The target was an NlpC/P60 domain-containing protein from Alphaproteobacteria.

Target sequence: MDRLVGSYLMTPVDQTQFAGEGVGGNCVQASVASILDLPLSAVPHFLEAAPTPSEWELAFWDWCEERGIGLIRRSGEWIFDGYYLASGPSPRGVNHMVVYRDGVLAHDPHPSRAGVLEVRQTWVLAPLDPAAIRLRTAVSA

Starting minibinder: MKSKEEQFKDLKELLRNRKDKTFGIDIEELPDGKYRLNVIIRSKGEIHPYDLVVTEEELKELL

Folding the sequences together gives this model.
Amino acid sequence: MDRLVGSYLMTPVDQTQFAGEGVGGNCVQASVASILDLPLSAVPHFLEAAPTPSEWELAFWDWCEERGIGLIRRSGEWIFDGYYLASGPSPRGVNHMVVYRDGVLAHDPHPSRAGVLEVRQTWVLAPLDPAAIRLRTAVSA
Amino acid sequence: MKSKEEQFKDLKELLRNRKDKTFGIDIEELPDGKYRLNVIIRSKGEIHPYDLVVTEEELKELL
Repeated sequence: MDRLVGSYLMTPVDQTQFAGEGVGGNCVQASVASILDLPLSAVPHFLEAAPTPSEWELAFWDWCEERGIGLIRRSGEWIFDGYYLASGPSPRGVNHMVVYRDGVLAHDPHPSRAGVLEVRQTWVLAPLDPAAIRLRTAVSA
Repeated sequence: MKSKEEQFKDLKELLRNRKDKTFGIDIEELPDGKYRLNVIIRSKGEIHPYDLVVTEEELKELL
């Protein structure tokens, strides 16, 4: 838990599972791993255990809480200074989650790199321990 | 149970000092340009729920 929000270097993590007949892949897992600079396996595949939107979103909130991460979800597009998550419809006809930075797509974990057609929700992971961020920044410099 | 004004005052204080707290905030933009906030703050094992409607200006005060 020494890395809460990637405000410096983001390590892209690609999804490994893909939507079939309207079932979402693991874009949420991959996007969260990217923004938190974690290996894919360190983040749950929230949709696998909790397939409805209300269930996986609660699982995501619970996971963040357990790690000391504040989670802010806002309907529509919000431009945040730094890395955050954006979700919305994809060109493939399924809802999708990607990484944004400063209002611009930073990483789409899907191989198409097509992003989302519209930002329907913006998700910000707020750090609750600023000392962990400073430690990472010092090492990176 | 608490009025909008009381909830807003409490939230401002709790969010100013985030040490030893976790929170989840859901912000929904309403048709009239206001925002519905659903907030859960966990502090020292206690859960403090909030549900209120704020203006954009008020939202900026909280963030």

Every structure and outcome here came from computational prediction, and nothing was measured in the lab.

The first mutant carried L63V at the binder's last residue, where the leucine had rested against target W78. It was disfavored by the calculation relative to the starting design. No reliable pose emerged, so there were no new contacts to inspect, and the cause remained uncertain.

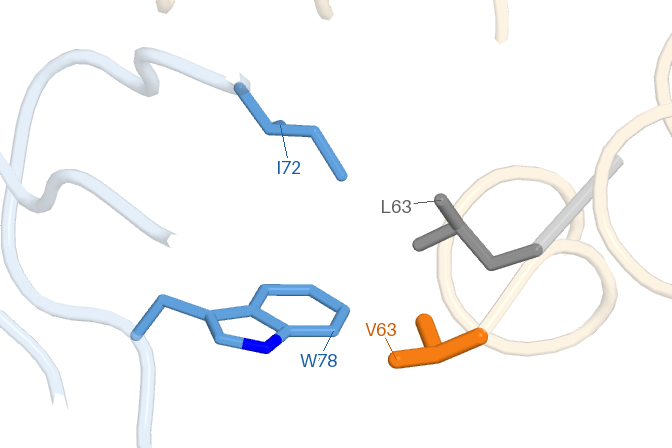
L63V near target I72 and W78, with the old side chain in gray, the new one in orange and target residues in blue. Throughout, dashed lines are the polar contacts of just the one model drawn; a bond that most other predictions lack is treated as absent in the text.

G24F replaced a glycine in the binder's first strand that had only grazed target W61 and L71. The calculation strongly favored this mutant, which became the current lead. F24 lay against target W61, L71, R73 and W123, while binder T22 gained contact with target W61, binder F23 with target L71, and binder E29 formed a salt bridge to target R74. The ring probably covered a largely hydrophobic patch that glycine, lacking a side chain, had left open.

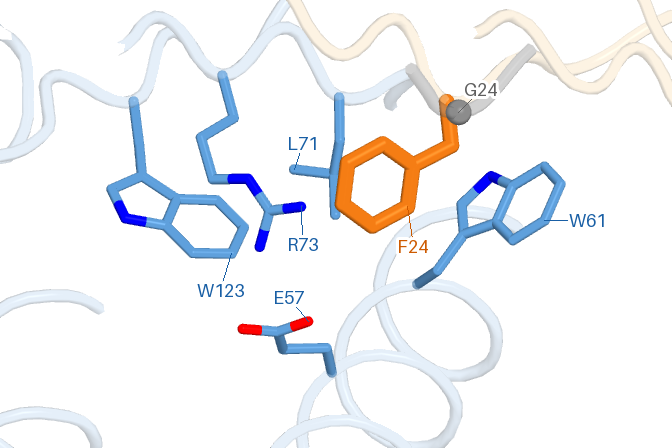
G24F among target E57, W61, L71, R73 and W123.

The next mutant paired R18Y, at a loop residue touching target L128, with E28D, at a first-strand residue just reaching target S75. It was strongly disfavored. Both positions kept similar contacts, but binder F23, F24 and E29 lost side-chain interactions with target L71, W123 and R74, respectively. These indirect losses may have mattered, though neither replacement could be singled out.

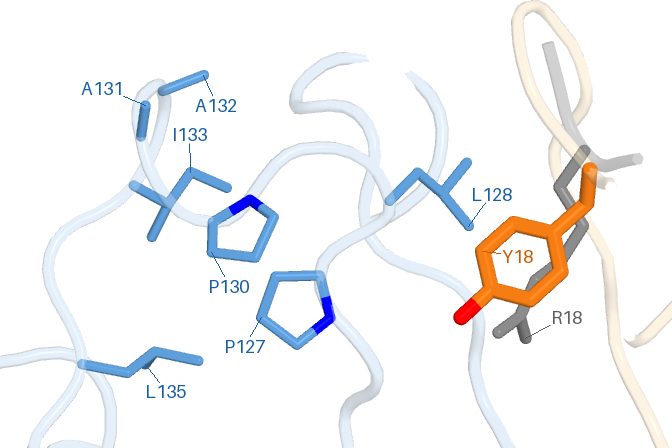
R18Y beside target P127, L128, P130 and their neighbors.

F24Y and I27V changed the first strand together. Binder F24 had covered the patch around target W61, while binder I27 had made backbone hydrogen bonds to target R73 and S75 and touched R74 and W78. The calculation disfavored the pair by a wide margin and gave no dependable pose. A buried hydroxyl or a shortened aliphatic side chain could have been costly, but there were no contacts to support either idea.

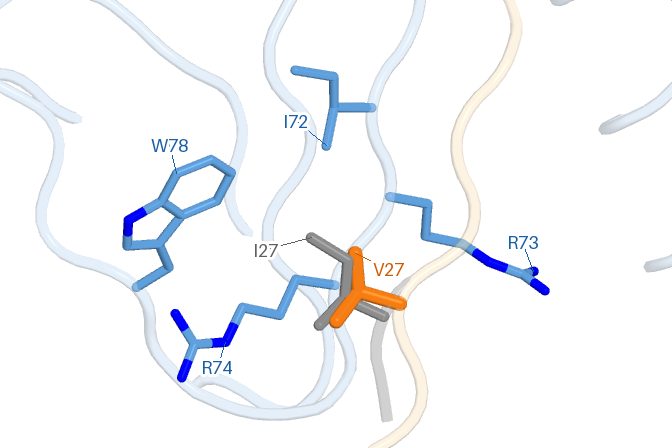
I27V with target I72, R73, R74 and W78.

F23H altered a first-strand residue that had nestled against target G70, L71, I72, A126 and L128. This mutant was heavily disfavored. H23 kept the hydrogen bonds from its backbone to target W61 and L71, but packed against G70 alone. The smaller, more polar ring seemed a poor match for this nonpolar surface, even with the backbone pairing intact.

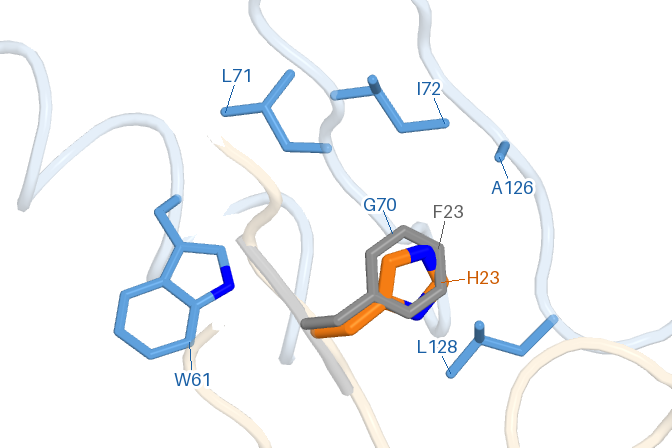
F23H among target W61, G70, L71, I72, A126 and L128.

F23Y changed that same phenylalanine, alongside Y35F at a second-strand residue that had brushed target R74. The calculation strongly disfavored the combination. Binder F35 settled against target R74, but binder Y23 no longer packed against target L71 or A126, and binder F24 lost target W123. The added hydroxyl may have unseated the ring at position 23, although its effect was not isolated.

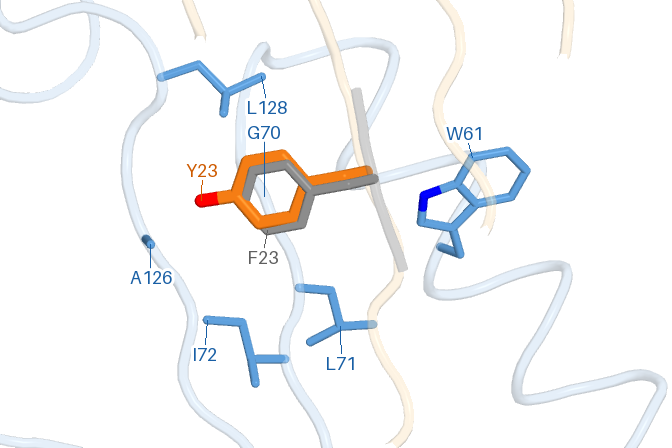
F23Y with target W61, G70, L71, I72, A126 and L128.

In the second strand, R42K replaced an arginine that had touched target W61 and formed salt bridges with D62 and E65. The mutant was disfavored. K42 engaged only target E65, through packing and a salt bridge. Positive charge alone was apparently not enough, since arginine's broad guanidinium group can span two carboxylates more readily than lysine's single amine.

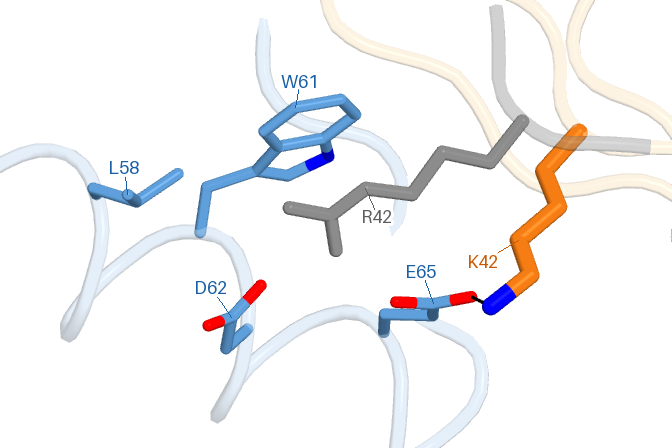
R42K facing target L58, W61, D62 and E65.

R18T, on its own, replaced the loop arginine lying against target L128. It proved strongly disfavored by the calculation. T18 scarcely reached L128, and binder T22 and F24 lost their packing against target W61 and W123, respectively. The short, branched threonine may have supported the loop poorly and disturbed the strand that followed.

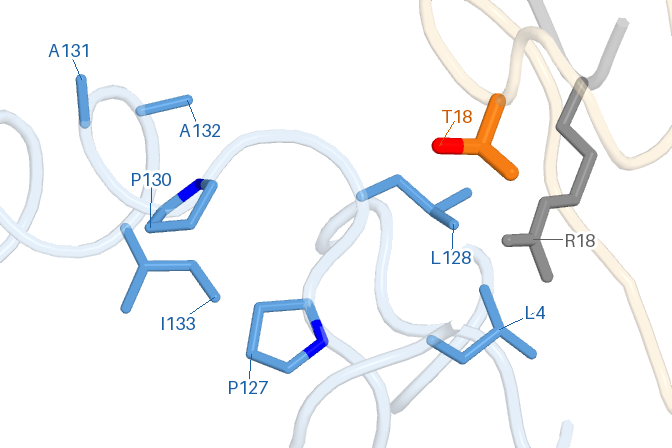
R18T near target L4, P127, L128 and P130.

T22S and I40L came together. In the binder's first strand, T22 had hydrogen-bonded to target W61 and touched W61, E65 and L128; in its second, I40 had also touched target W61. The calculation favored this mutant, and both replacements joined G24F in the current lead. S22 and L40 kept those contacts. Binder F24 gained packing against target E57, binder R42 against target E65, and binder I47 against target W61, while binder L63 left target W78. A closer fit along the target helix was a plausible reason, with neither replacement separately creditable.

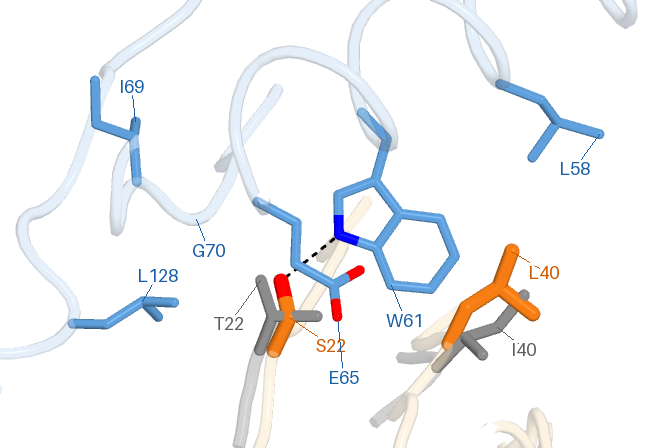
T22S and I40L with target L58, W61, E65, I69, G70 and L128.

Another mutant combined I25V and Y35F. First-strand I25 had paired with the backbone of target L71 and R73 and touched I72, while binder Y35 had hydrogen-bonded to target R74. The result was neither favored nor disfavored, so the current lead stayed. V25 kept the same contacts, F35 only skimmed target R74, and binder R18 reached target P130. The tyrosine's hydrogen bond appeared dispensable in this setting.

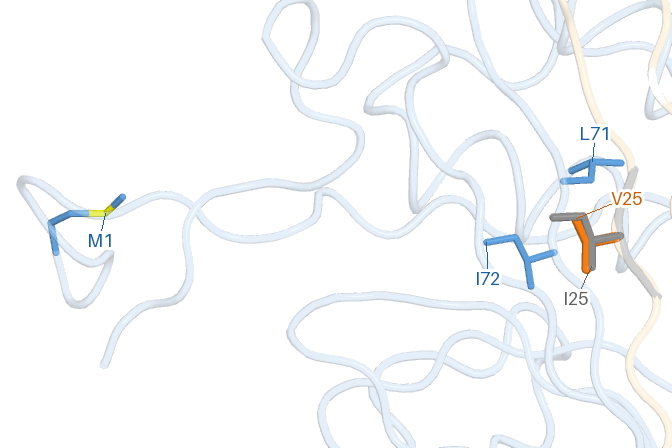
I25V beside target M1, L71 and I72.

K34R changed a second-strand residue with no lasting contact to the target. The calculation was essentially indifferent, and the replacement was not carried forward. R34 found no stable partner either, consistent with a charge-preserving swap outside the interface.

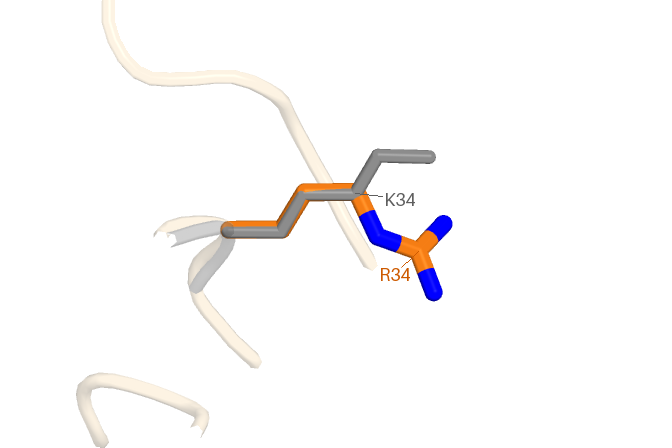
K34R, with no target residue near enough to be drawn.

S22D and F23Y replaced adjacent first-strand residues: the serine hydrogen-bonded to target W61, and the phenylalanine seated around target L71 and A126. Together they were strongly disfavored. D22 lost that hydrogen bond and its contact with target L128, and placed a negative charge near target E65. Y23 again failed to pack against target L71 and A126. Both charge repulsion and a poorer ring fit could have contributed.

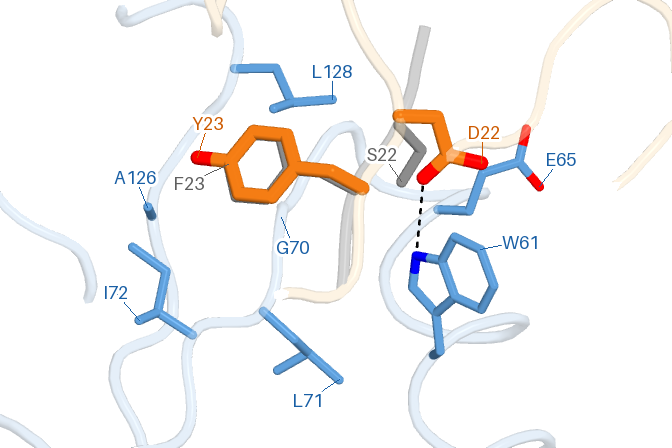
S22D and F23Y among target W61, E65, G70, L71, I72, A126 and L128.

F23T was coupled with E29L. Binder F23 had covered its nonpolar patch, while E29, further along the same strand, had formed a salt bridge to target R74 and a backbone hydrogen bond to S75. The calculation heavily disfavored this mutant. Only the backbone hydrogen bonds survived at either position. Losing the ring's packing probably hurt, as with F23H, but the missing salt bridge may have added to the cost.

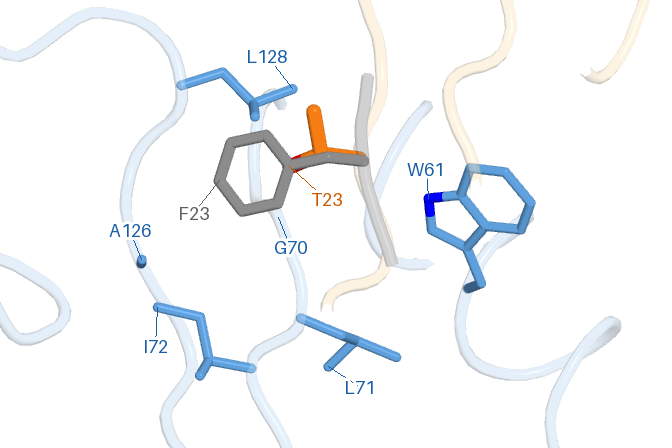
F23T near target W61, G70, L71, I72, A126 and L128.

S22R and F24W enlarged two binder residues that had both touched target W61, with the phenylalanine also meeting target E57, L71, R73 and W123. This pair was disfavored by a large margin. R22 retained only target E65, W24 lost target R73 and W123, and binder F23, between them, stopped packing against target L71 and I72. Extra bulk at one or both sites may have kept the strand from seating closely.

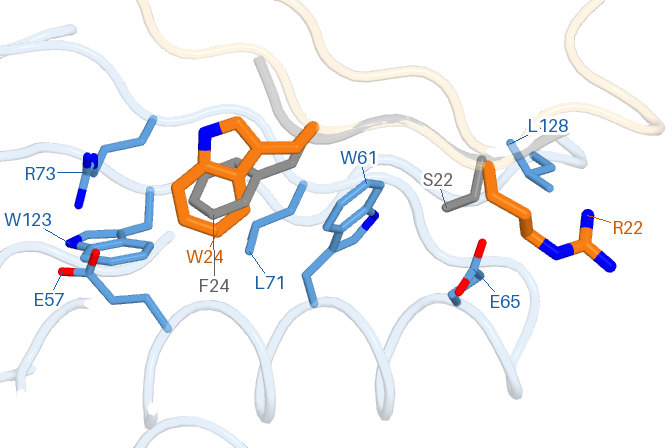
S22R and F24W with target E57, W61, E65, L71, R73, W123 and L128.

I27E replaced the first-strand isoleucine that had paired with the backbone of target R73 and S75 and leaned on R74. The calculation strongly disfavored it. E27 kept just a backbone hydrogen bond to target S75, and the binder slid so that its F23 and I25 paired with target R73 and S75, respectively. This suggested that the nonpolar, strand-favoring isoleucine had helped hold the two strands in register.

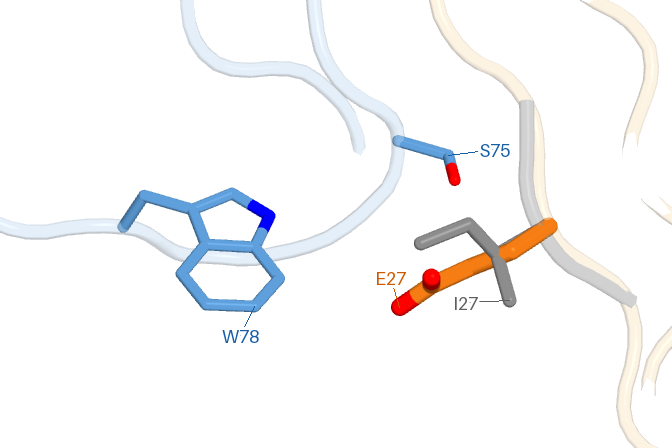
I27E near target S75 and W78, with the old binder laid onto the new pose.

R18P and K21S both fell in the loop before the first strand. Binder R18 had formed a salt bridge to target D2 and a hydrogen bond to the backbone of P127, while binder K21 had lightly touched target L128. The mutant was favored by the calculation and became the current lead. P18 traded the arginine's polar contacts for packing against target P130, and S21 stayed at the fringe of target L128. Binder L15, F23 and L63 all gained contacts with target R3. Proline may have shaped the loop to accommodate the target's N-terminus, though the serine could also have contributed.

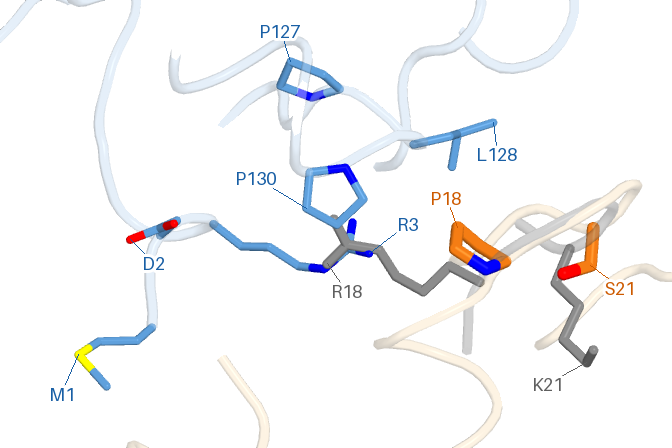
R18P and K21S with target M1, D2, R3, P127, L128 and P130.

F24M and R42F replaced the binder ring spanning target E57, W61, L71, R73 and W123, and the arginine bridging target D62 and E65. The calculation strongly disfavored them. M24 touched only target W61, while F42 touched target E65 without either salt bridge. Binder P18 also lost target P130, and binder S22 lost target W61. Reduced hydrophobic coverage and lost charge pairing were both plausible causes.

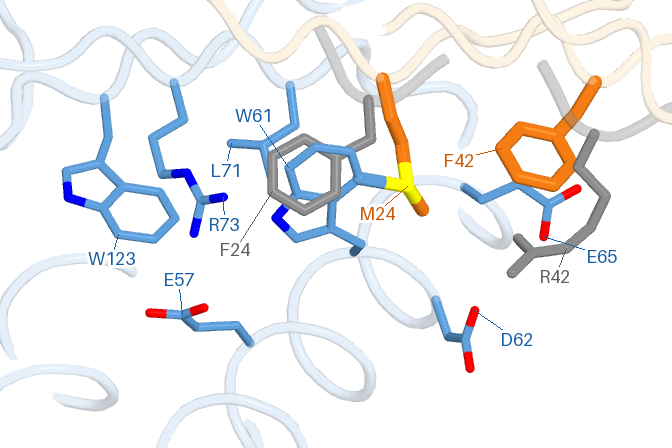
F24M and R42F facing target E57, W61, D62, E65, L71, R73 and W123.

The best design overall carried R18P, K21S, T22S, G24F and I40L. It was strongly favored over the start, and its interface was predicted with confidence.

Final minibinder: MKSKEEQFKDLKELLRNPKDSSFFIDIEELPDGKYRLNVLIRSKGEIHPYDLVVTEEELKELL

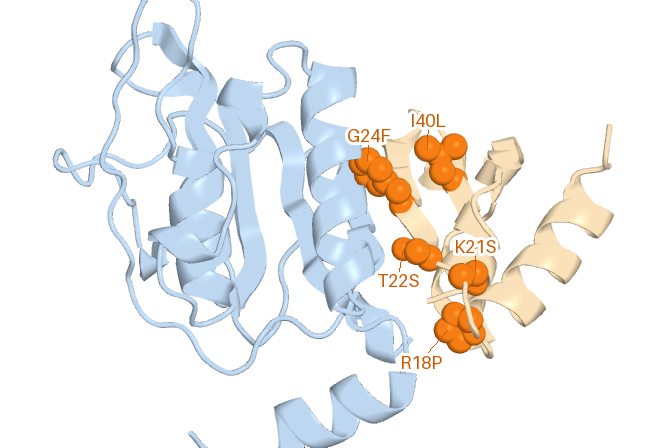
The whole final complex, with the target in pale blue, the binder in pale orange and side chains that differ from the start as orange spheres.

Against this target, the predictions favored a binder strand paired with target L71, R73 and S75 through the backbone of binder positions 23, 25 and 27. Two phenylalanines on that strand appeared to anchor it: F23 over target G70, L71, I72, A126 and L128, and F24 against target W61, L71, R73 and W123. Isoleucine at binder position 27 seemed to maintain the register. Facing the target helix, the preferred binder had a small hydroxyl-bearing residue at 22 to hydrogen-bond with target W61, an aliphatic residue at 40 against the same tryptophan, and arginine at 42 to reach both target D62 and E65. In the binder loop, proline at 18 was favored together with serine at 21, whereas threonine at 18 was disfavored. Conservative replacements at binder position 34, or at 25 and 35 together, made little difference.

The predictions argued against histidine at binder position 23, glutamate at 27, lysine at 42 and valine at 63. With less certainty, because the replacements came in pairs, they also argued against other polar residues at 23, exchanging F24 for tyrosine, tryptophan or methionine, and placing an acidic or bulky side chain at 22.